The site on this DUF3467 domain-containing protein posed a mixed chemical problem: nonpolar side chains on its strands and helices lay close to charged ones, and a binder had to cover the former without stranding the latter away from water. The binder was an antibody Fv.

Target sequence: MTAAVYDLQGFSIVLDRIAFVTRVFESEDKAGFQFNIRFFGDLRLAPQFPTRPEAELARELLIKALRERLGD

Starting design: VH: QVQLQQSGPRLVRPSQTLSLTCAISGDSISKRFYAWSWIRQSPSRGLEWLGRTYYGGGWSNDYAVSVKSRITVNPDTSRNQFTLQLNSVTPEDTALYYCARSSLLDLDLGFEYWGQGTLVTVSS VL: QSALTQPASVSGSPGQSITISCTGTSSDVEGLEFVTWYQQHPDKAPKVLLYYVSNRASGVSSRFSGSKSGNTASLTISGLQAEDQADYHCSSLDSSYNPVFGGGTKLTVL

Predicted starting complex, target first:
């Protein structure tokens, strides 16, 4: 069985290995907006975007892909 | 409708192990992207999250630092339930214990479903 | 000693507005980007009122609102009613995304 691979900002993310995803928040350096992805095995990714709408859309598309791949 | 039903003893002696069970109806404990937590409440400390278990190709746990050396949260998929085991209890572990469910895709939604609560007294 | 500090009690009269504060006291909760508020009536489990600082949970009256400034989040209840008498808890996430709670605030409606 081939694992689903999701491309995000040049990263190839294996959807099956995502443990949880945060909501969008403003980056600590105030340079943009991000959400955080935690993977099993304590790997982490924090995609960052110039605007909140861009970050929200990216997060929504990832969540949709997760539900389609792993949803009930 | 998801419902959480708690069971377990209400009196535990110091140095023994506190064990509680949370039975789940209306959904599967192994449903991806939900976490199953134990939370306790006392007058002196308020609400205190203790730990969680969640499924994703295997079972994972996160535990509060304050209890990490003494706690285990175990899923039981065949009975659709999960347990709290807290070792070496002292009277400071006296509290109202809740089980609860939260979403891992919306971590800040908090706990939408709670058990009925179990008051556990630790005393000689 | 809690990472989040709340007043122990607040009070108000019917029809008034009150505000309950929640202040982060450690770097793990700095900024309070992930704030959840719970209402708890006697002998009942907590119920989510607000999440992500200001979003109302389903079925929650618009009399409940939330905000933050710096390291302090606020829950405001306008048009205070007798049934608002309850305990109120704030919660956030630490650096490992584990829940942390404030000490709770008892609201008395006079």

All structures and outcomes here were computed rather than measured, and real binding may differ. Numbering runs sequentially along each chain, and residues without a VH or VL prefix belong to the target. Each mutant was made from, and compared with, the incumbent, the best design up to that point.

VH D108Y replaced a CDR-H3 aspartate that formed a salt bridge with target R23. In the prediction, the mutant looked like a far worse binder than the incumbent and was dropped. It could not be placed reliably on the target. Losing the charge opposite R23 was a likely cause, though the bulky ring may have contributed.

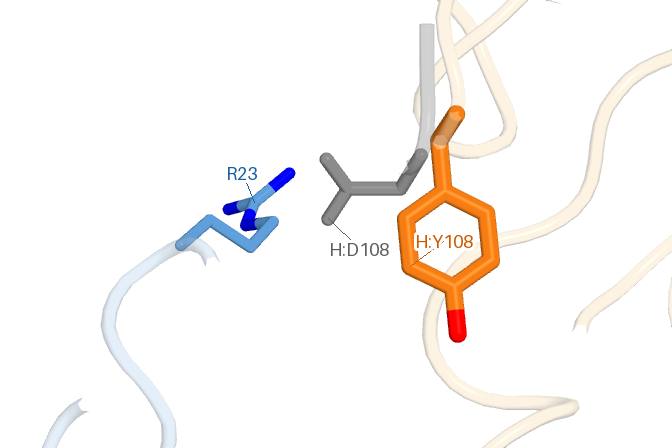
VH D108Y beside target R23, with the old side chain gray, the new one orange and the target blue. The close-ups each come from a single predicted structure, whose polar contacts are dashed; only those that persist from model to model count as bonds in the text.

VH L104R changed a CDR-H3 leucine that rested on F20 and shared a backbone-to-backbone hydrogen bond with V21. It left the modelled binder about as sticky as before and was not kept. The arginine preserved both contacts and hydrogen-bonded to the backbone of I18 and A19. Nearby packing shifted, and VH R32 lost its bonds to the backbone of D16 and I18, so gains and losses may have cancelled.

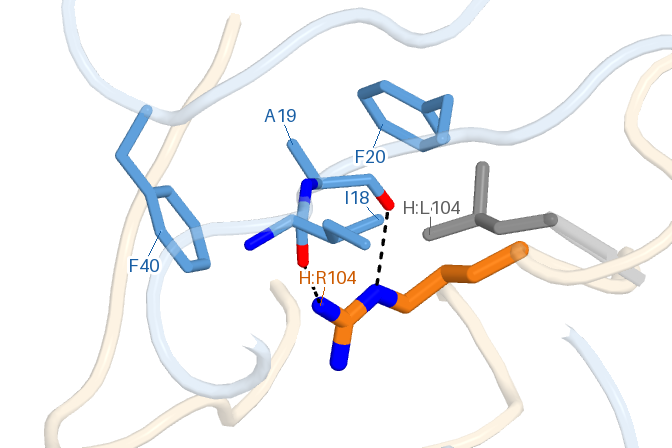
VH L104R with target I18, A19, F20 and F40.

VH L104F put an aromatic ring in place of the same leucine next to F20 and V21. It appeared highly detrimental to predicted binding and was discarded. No dependable bound structure emerged. Since the long, flexible arginine had been tolerated, the ring's rigid breadth was probably the obstacle.

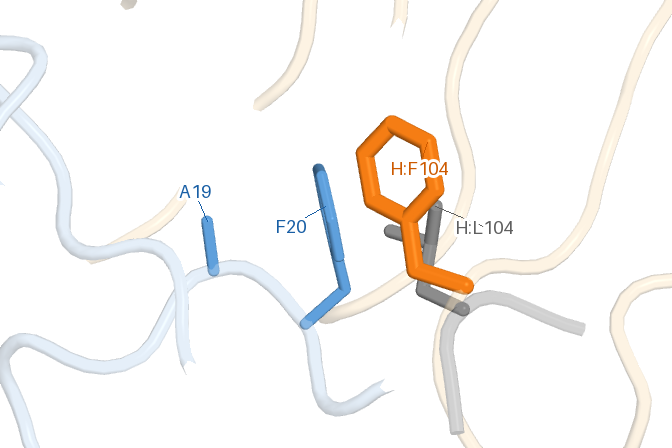
VH L104F with target A19 and F20.

VL Y52D exchanged a CDR-L2 tyrosine lying against R23 for an aspartate. Computed affinity was essentially unchanged, and the incumbent stayed. The aspartate still touched R23 and added a salt bridge to it, which perhaps just repaid the loss of the ring.

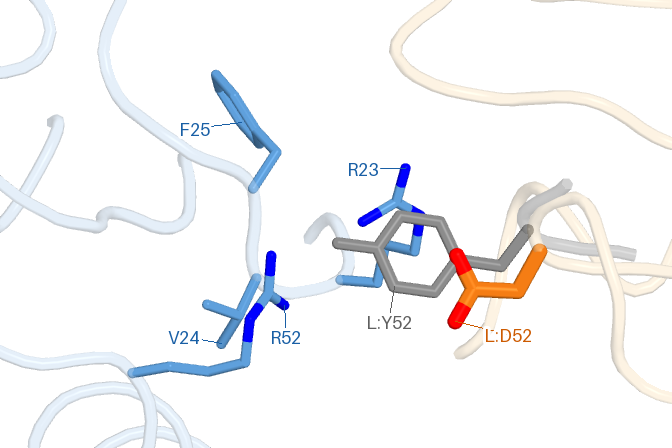
VL Y52D with target R23, V24, F25 and R52.

VH L109W enlarged a CDR-H3 leucine that had no lasting contact with the target. As modelled, the mutant looked like neither a better nor a worse binder and was set aside. The tryptophan only grazed R23, apparently too lightly to help, while VL Y97 lost its packing against N36.

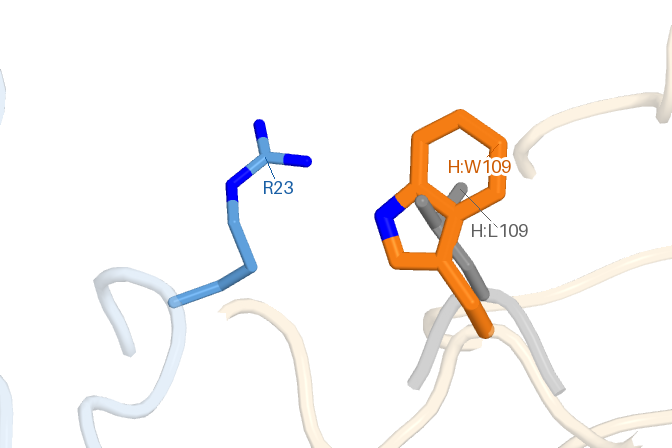
VH L109W near target R23.

VH L109V shortened that same unengaged leucine. The binder was predicted to be no more or less sticky, so the leucine remained. Valine made no persistent contact either, suggesting that nonpolar bulk mattered little here.

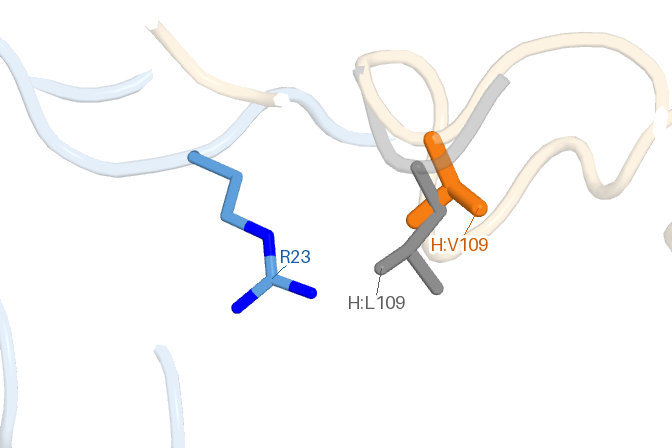
VH L109V near target R23.

VH F33M replaced a CDR-H1 phenylalanine nestled among I18, A19, L66 and L70. The mutation appeared harmful to computed binding and was not retained. Methionine reached the helical L66 and L70 but no longer I18 or A19. The broad ring probably spanned this hydrophobic patch better than a slender chain could.

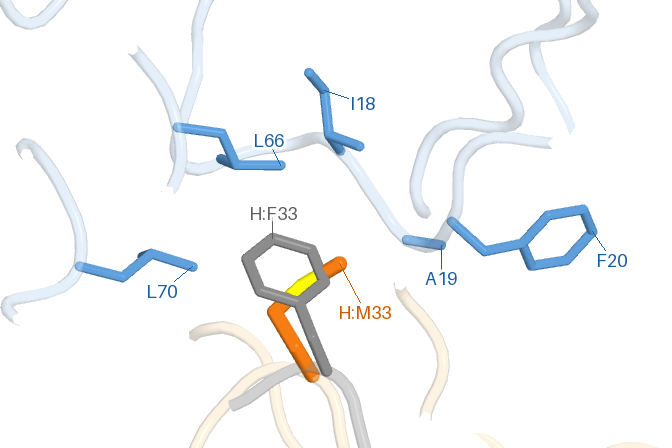
VH F33M with target I18, A19, F20, L66 and L70.

VL Y97A truncated a CDR-L3 tyrosine that covered F20, T22 and N36 and hydrogen-bonded to N36. The result was a predicted loss in affinity, and the incumbent stood. Alanine touched only F20. VH F33 also lost I18 and A19, and VH L104 its backbone bond to V21, so the tyrosine may have helped seat the whole Fv.

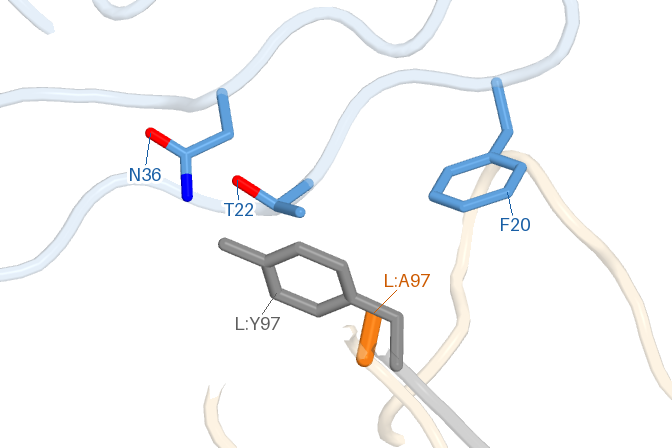
VL Y97A with target F20, T22 and N36.

VH L105E introduced a charge at a CDR-H3 leucine that lay against V21 and I63 and hydrogen-bonded through its backbone to R59. The mutant looked like a far worse binder in the model and was rejected. Its position on the target was uncertain, but stripping water from a carboxylate between nonpolar residues would plausibly have been costly, even with an arginine nearby.

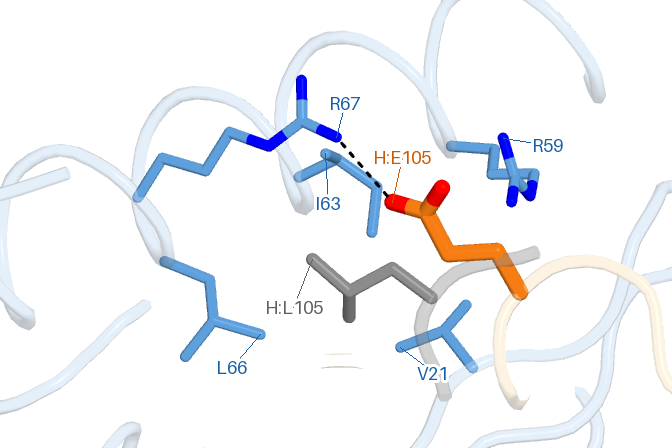
VH L105E with target V21, R59, I63, L66 and R67.

VH G56V added a branched side chain to a CDR-H2 glycine that just brushed F40. This rendered the modelled binder much less sticky, and glycine was kept. No trustworthy complex was available to explain why. Valine may have lacked room, or resisted a backbone conformation open to glycine.

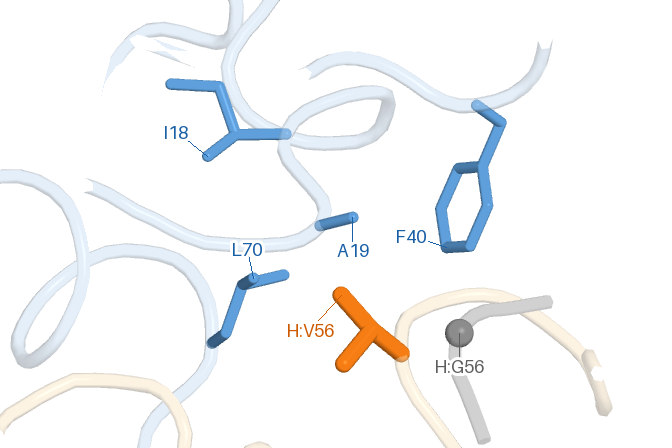
VH G56V with target I18, A19, F40 and L70.

VH D106F substituted phenylalanine for a CDR-H3 aspartate that formed salt bridges with R23 and R59. It appeared highly beneficial to predicted binding, and the mutant became the incumbent. The ring lay against both arginines, while VL E33 gained a salt bridge to R52 and VL Y52 a hydrogen bond to E56. An aromatic face can pair well with arginine's flat, charged head and aliphatic stem, and this packing, together with the new VL contacts, probably outweighed the lost bridges.

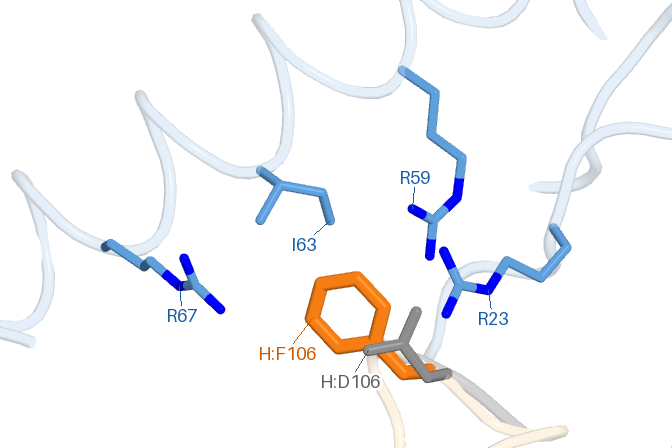
VH D106F with target R23, R59, I63 and R67.

VL Y51Q altered a framework tyrosine in only glancing contact with R23. Computed affinity fell sharply, and the mutation was dropped. Glutamine had no stable target contact. The newly gained VL links to R52 and E56 vanished, as did the bond from VH R32 to the D16 backbone, suggesting that the tyrosine had supported the interface indirectly.

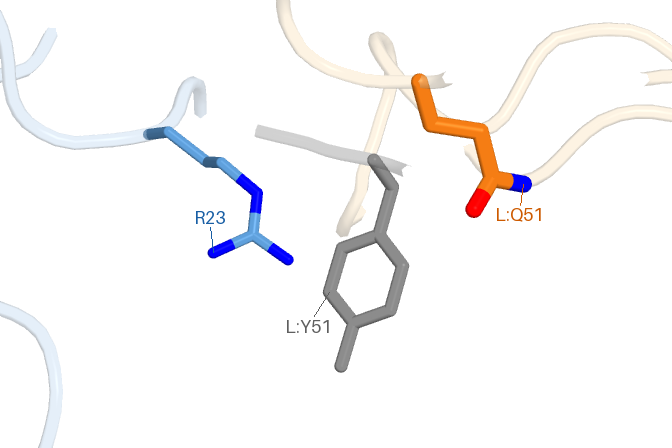
VL Y51Q near target R23.

VL Y52F removed the hydroxyl from a tyrosine that, in this incumbent, leaned on R23 and hydrogen-bonded to R52, E56 and the backbone of V24. The mutant was predicted to be a worse binder and was passed over. Only the R23 packing survived at this position, while VH F106 lost touch with R59 and VL E33 lost its bridge to R52. The hydroxyl seemed to hold together a polar network. The starting design had lacked that network, which could explain why aspartate had been tolerated there.

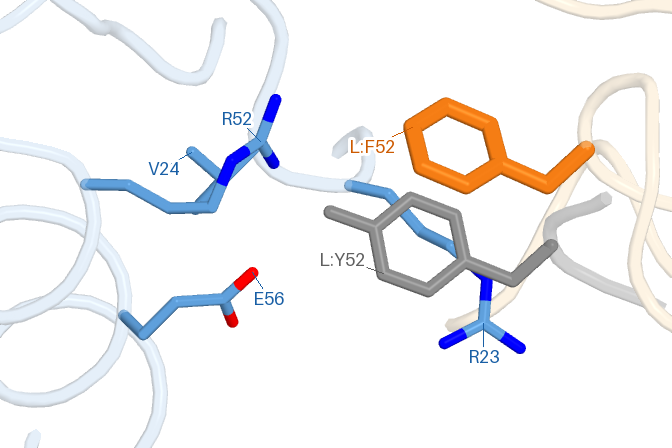
VL Y52F with target R23, V24, R52 and E56.

VH L105F enlarged the leucine seated against V21 and I63. It made the binder far less sticky in the prediction and was not carried forward. Phenylalanine retained I63 and the backbone bond to R59 but lost V21, and the backbone bond between VH L104 and V21 broke. Contacts with R38 and R44 arose elsewhere, as though a ring too large for the space had shifted the Fv.

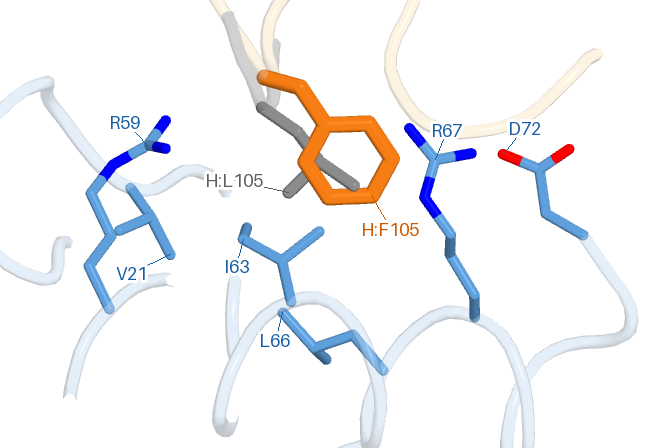
VH L105F with target V21, R59, I63, L66, R67 and D72.

VH L109E placed a glutamate where the leucine by now lightly touched R23. It appeared beneficial to modelled binding and joined VH D106F in the incumbent. The glutamate formed a salt bridge with R23. Tryptophan and valine had made little difference, albeit in the starting design, so charge was the likely source of the gain.

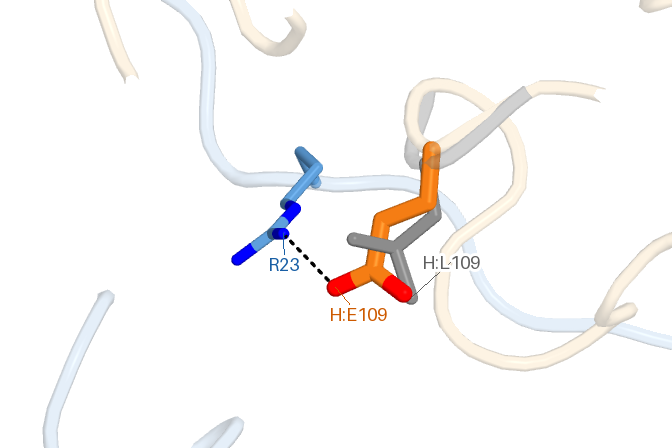
VH L109E near target R23.

VH D108T put a small, neutral residue in place of the aspartate that both rested against R23 and formed a salt bridge with it. A large loss in affinity was predicted, and the incumbent remained. The model found no convincing bound arrangement. With both threonine and tyrosine faring poorly, the missing carboxylate was a likelier cause than size, and VH E109 apparently could not stand in for it.

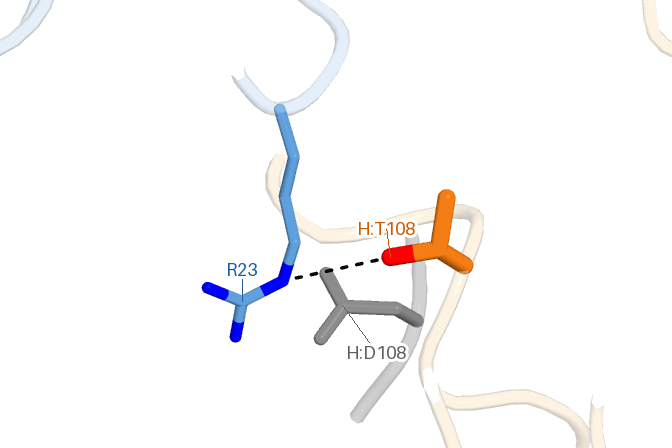
VH D108T beside target R23.

The best design overall was VH D106F/L109E, which had a confidently modelled interface and was predicted to bind far better than the starting design.

Final design: VH: QVQLQQSGPRLVRPSQTLSLTCAISGDSISKRFYAWSWIRQSPSRGLEWLGRTYYGGGWSNDYAVSVKSRITVNPDTSRNQFTLQLNSVTPEDTALYYCARSSLLFLDEGFEYWGQGTLVTVSS VL: QSALTQPASVSGSPGQSITISCTGTSSDVEGLEFVTWYQQHPDKAPKVLLYYVSNRASGVSSRFSGSKSGNTASLTISGLQAEDQADYHCSSLDSSYNPVFGGGTKLTVL

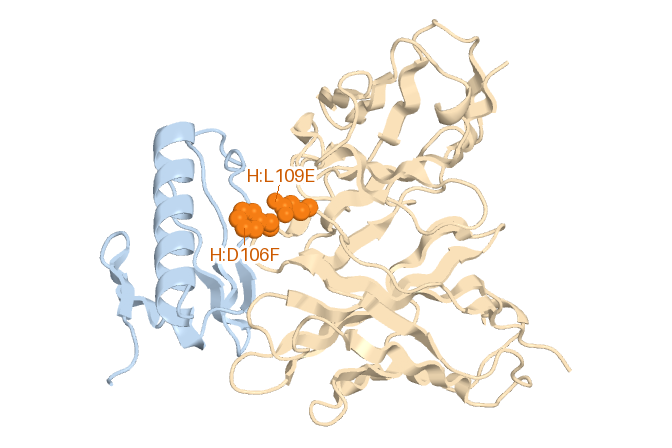
The whole final complex, with the target pale blue, the binder pale orange and the VH D106F/L109E side chains as orange spheres.

The predictions favored a binder that surrounded target R23 with both rings and acids: an aromatic residue at VH 106, carboxylates at VH 108 and VH 109, and tyrosines at VL 51 and VL 52, the latter offering its hydroxyl to R52 and E56. On the nonpolar surface they favored leucine at VH 105 against V21 and I63, leucine or a flexible arginine at VH 104 with its backbone paired to V21, phenylalanine at VH 33 across the patch from I18 to L70, and tyrosine at VL 97 over F20 and N36. They disfavored phenylalanine at VH 104 or VH 105, an acid at VH 105, valine in place of VH G56, neutralizing VH D108, and trimming the aromatic residues that supported the final interface.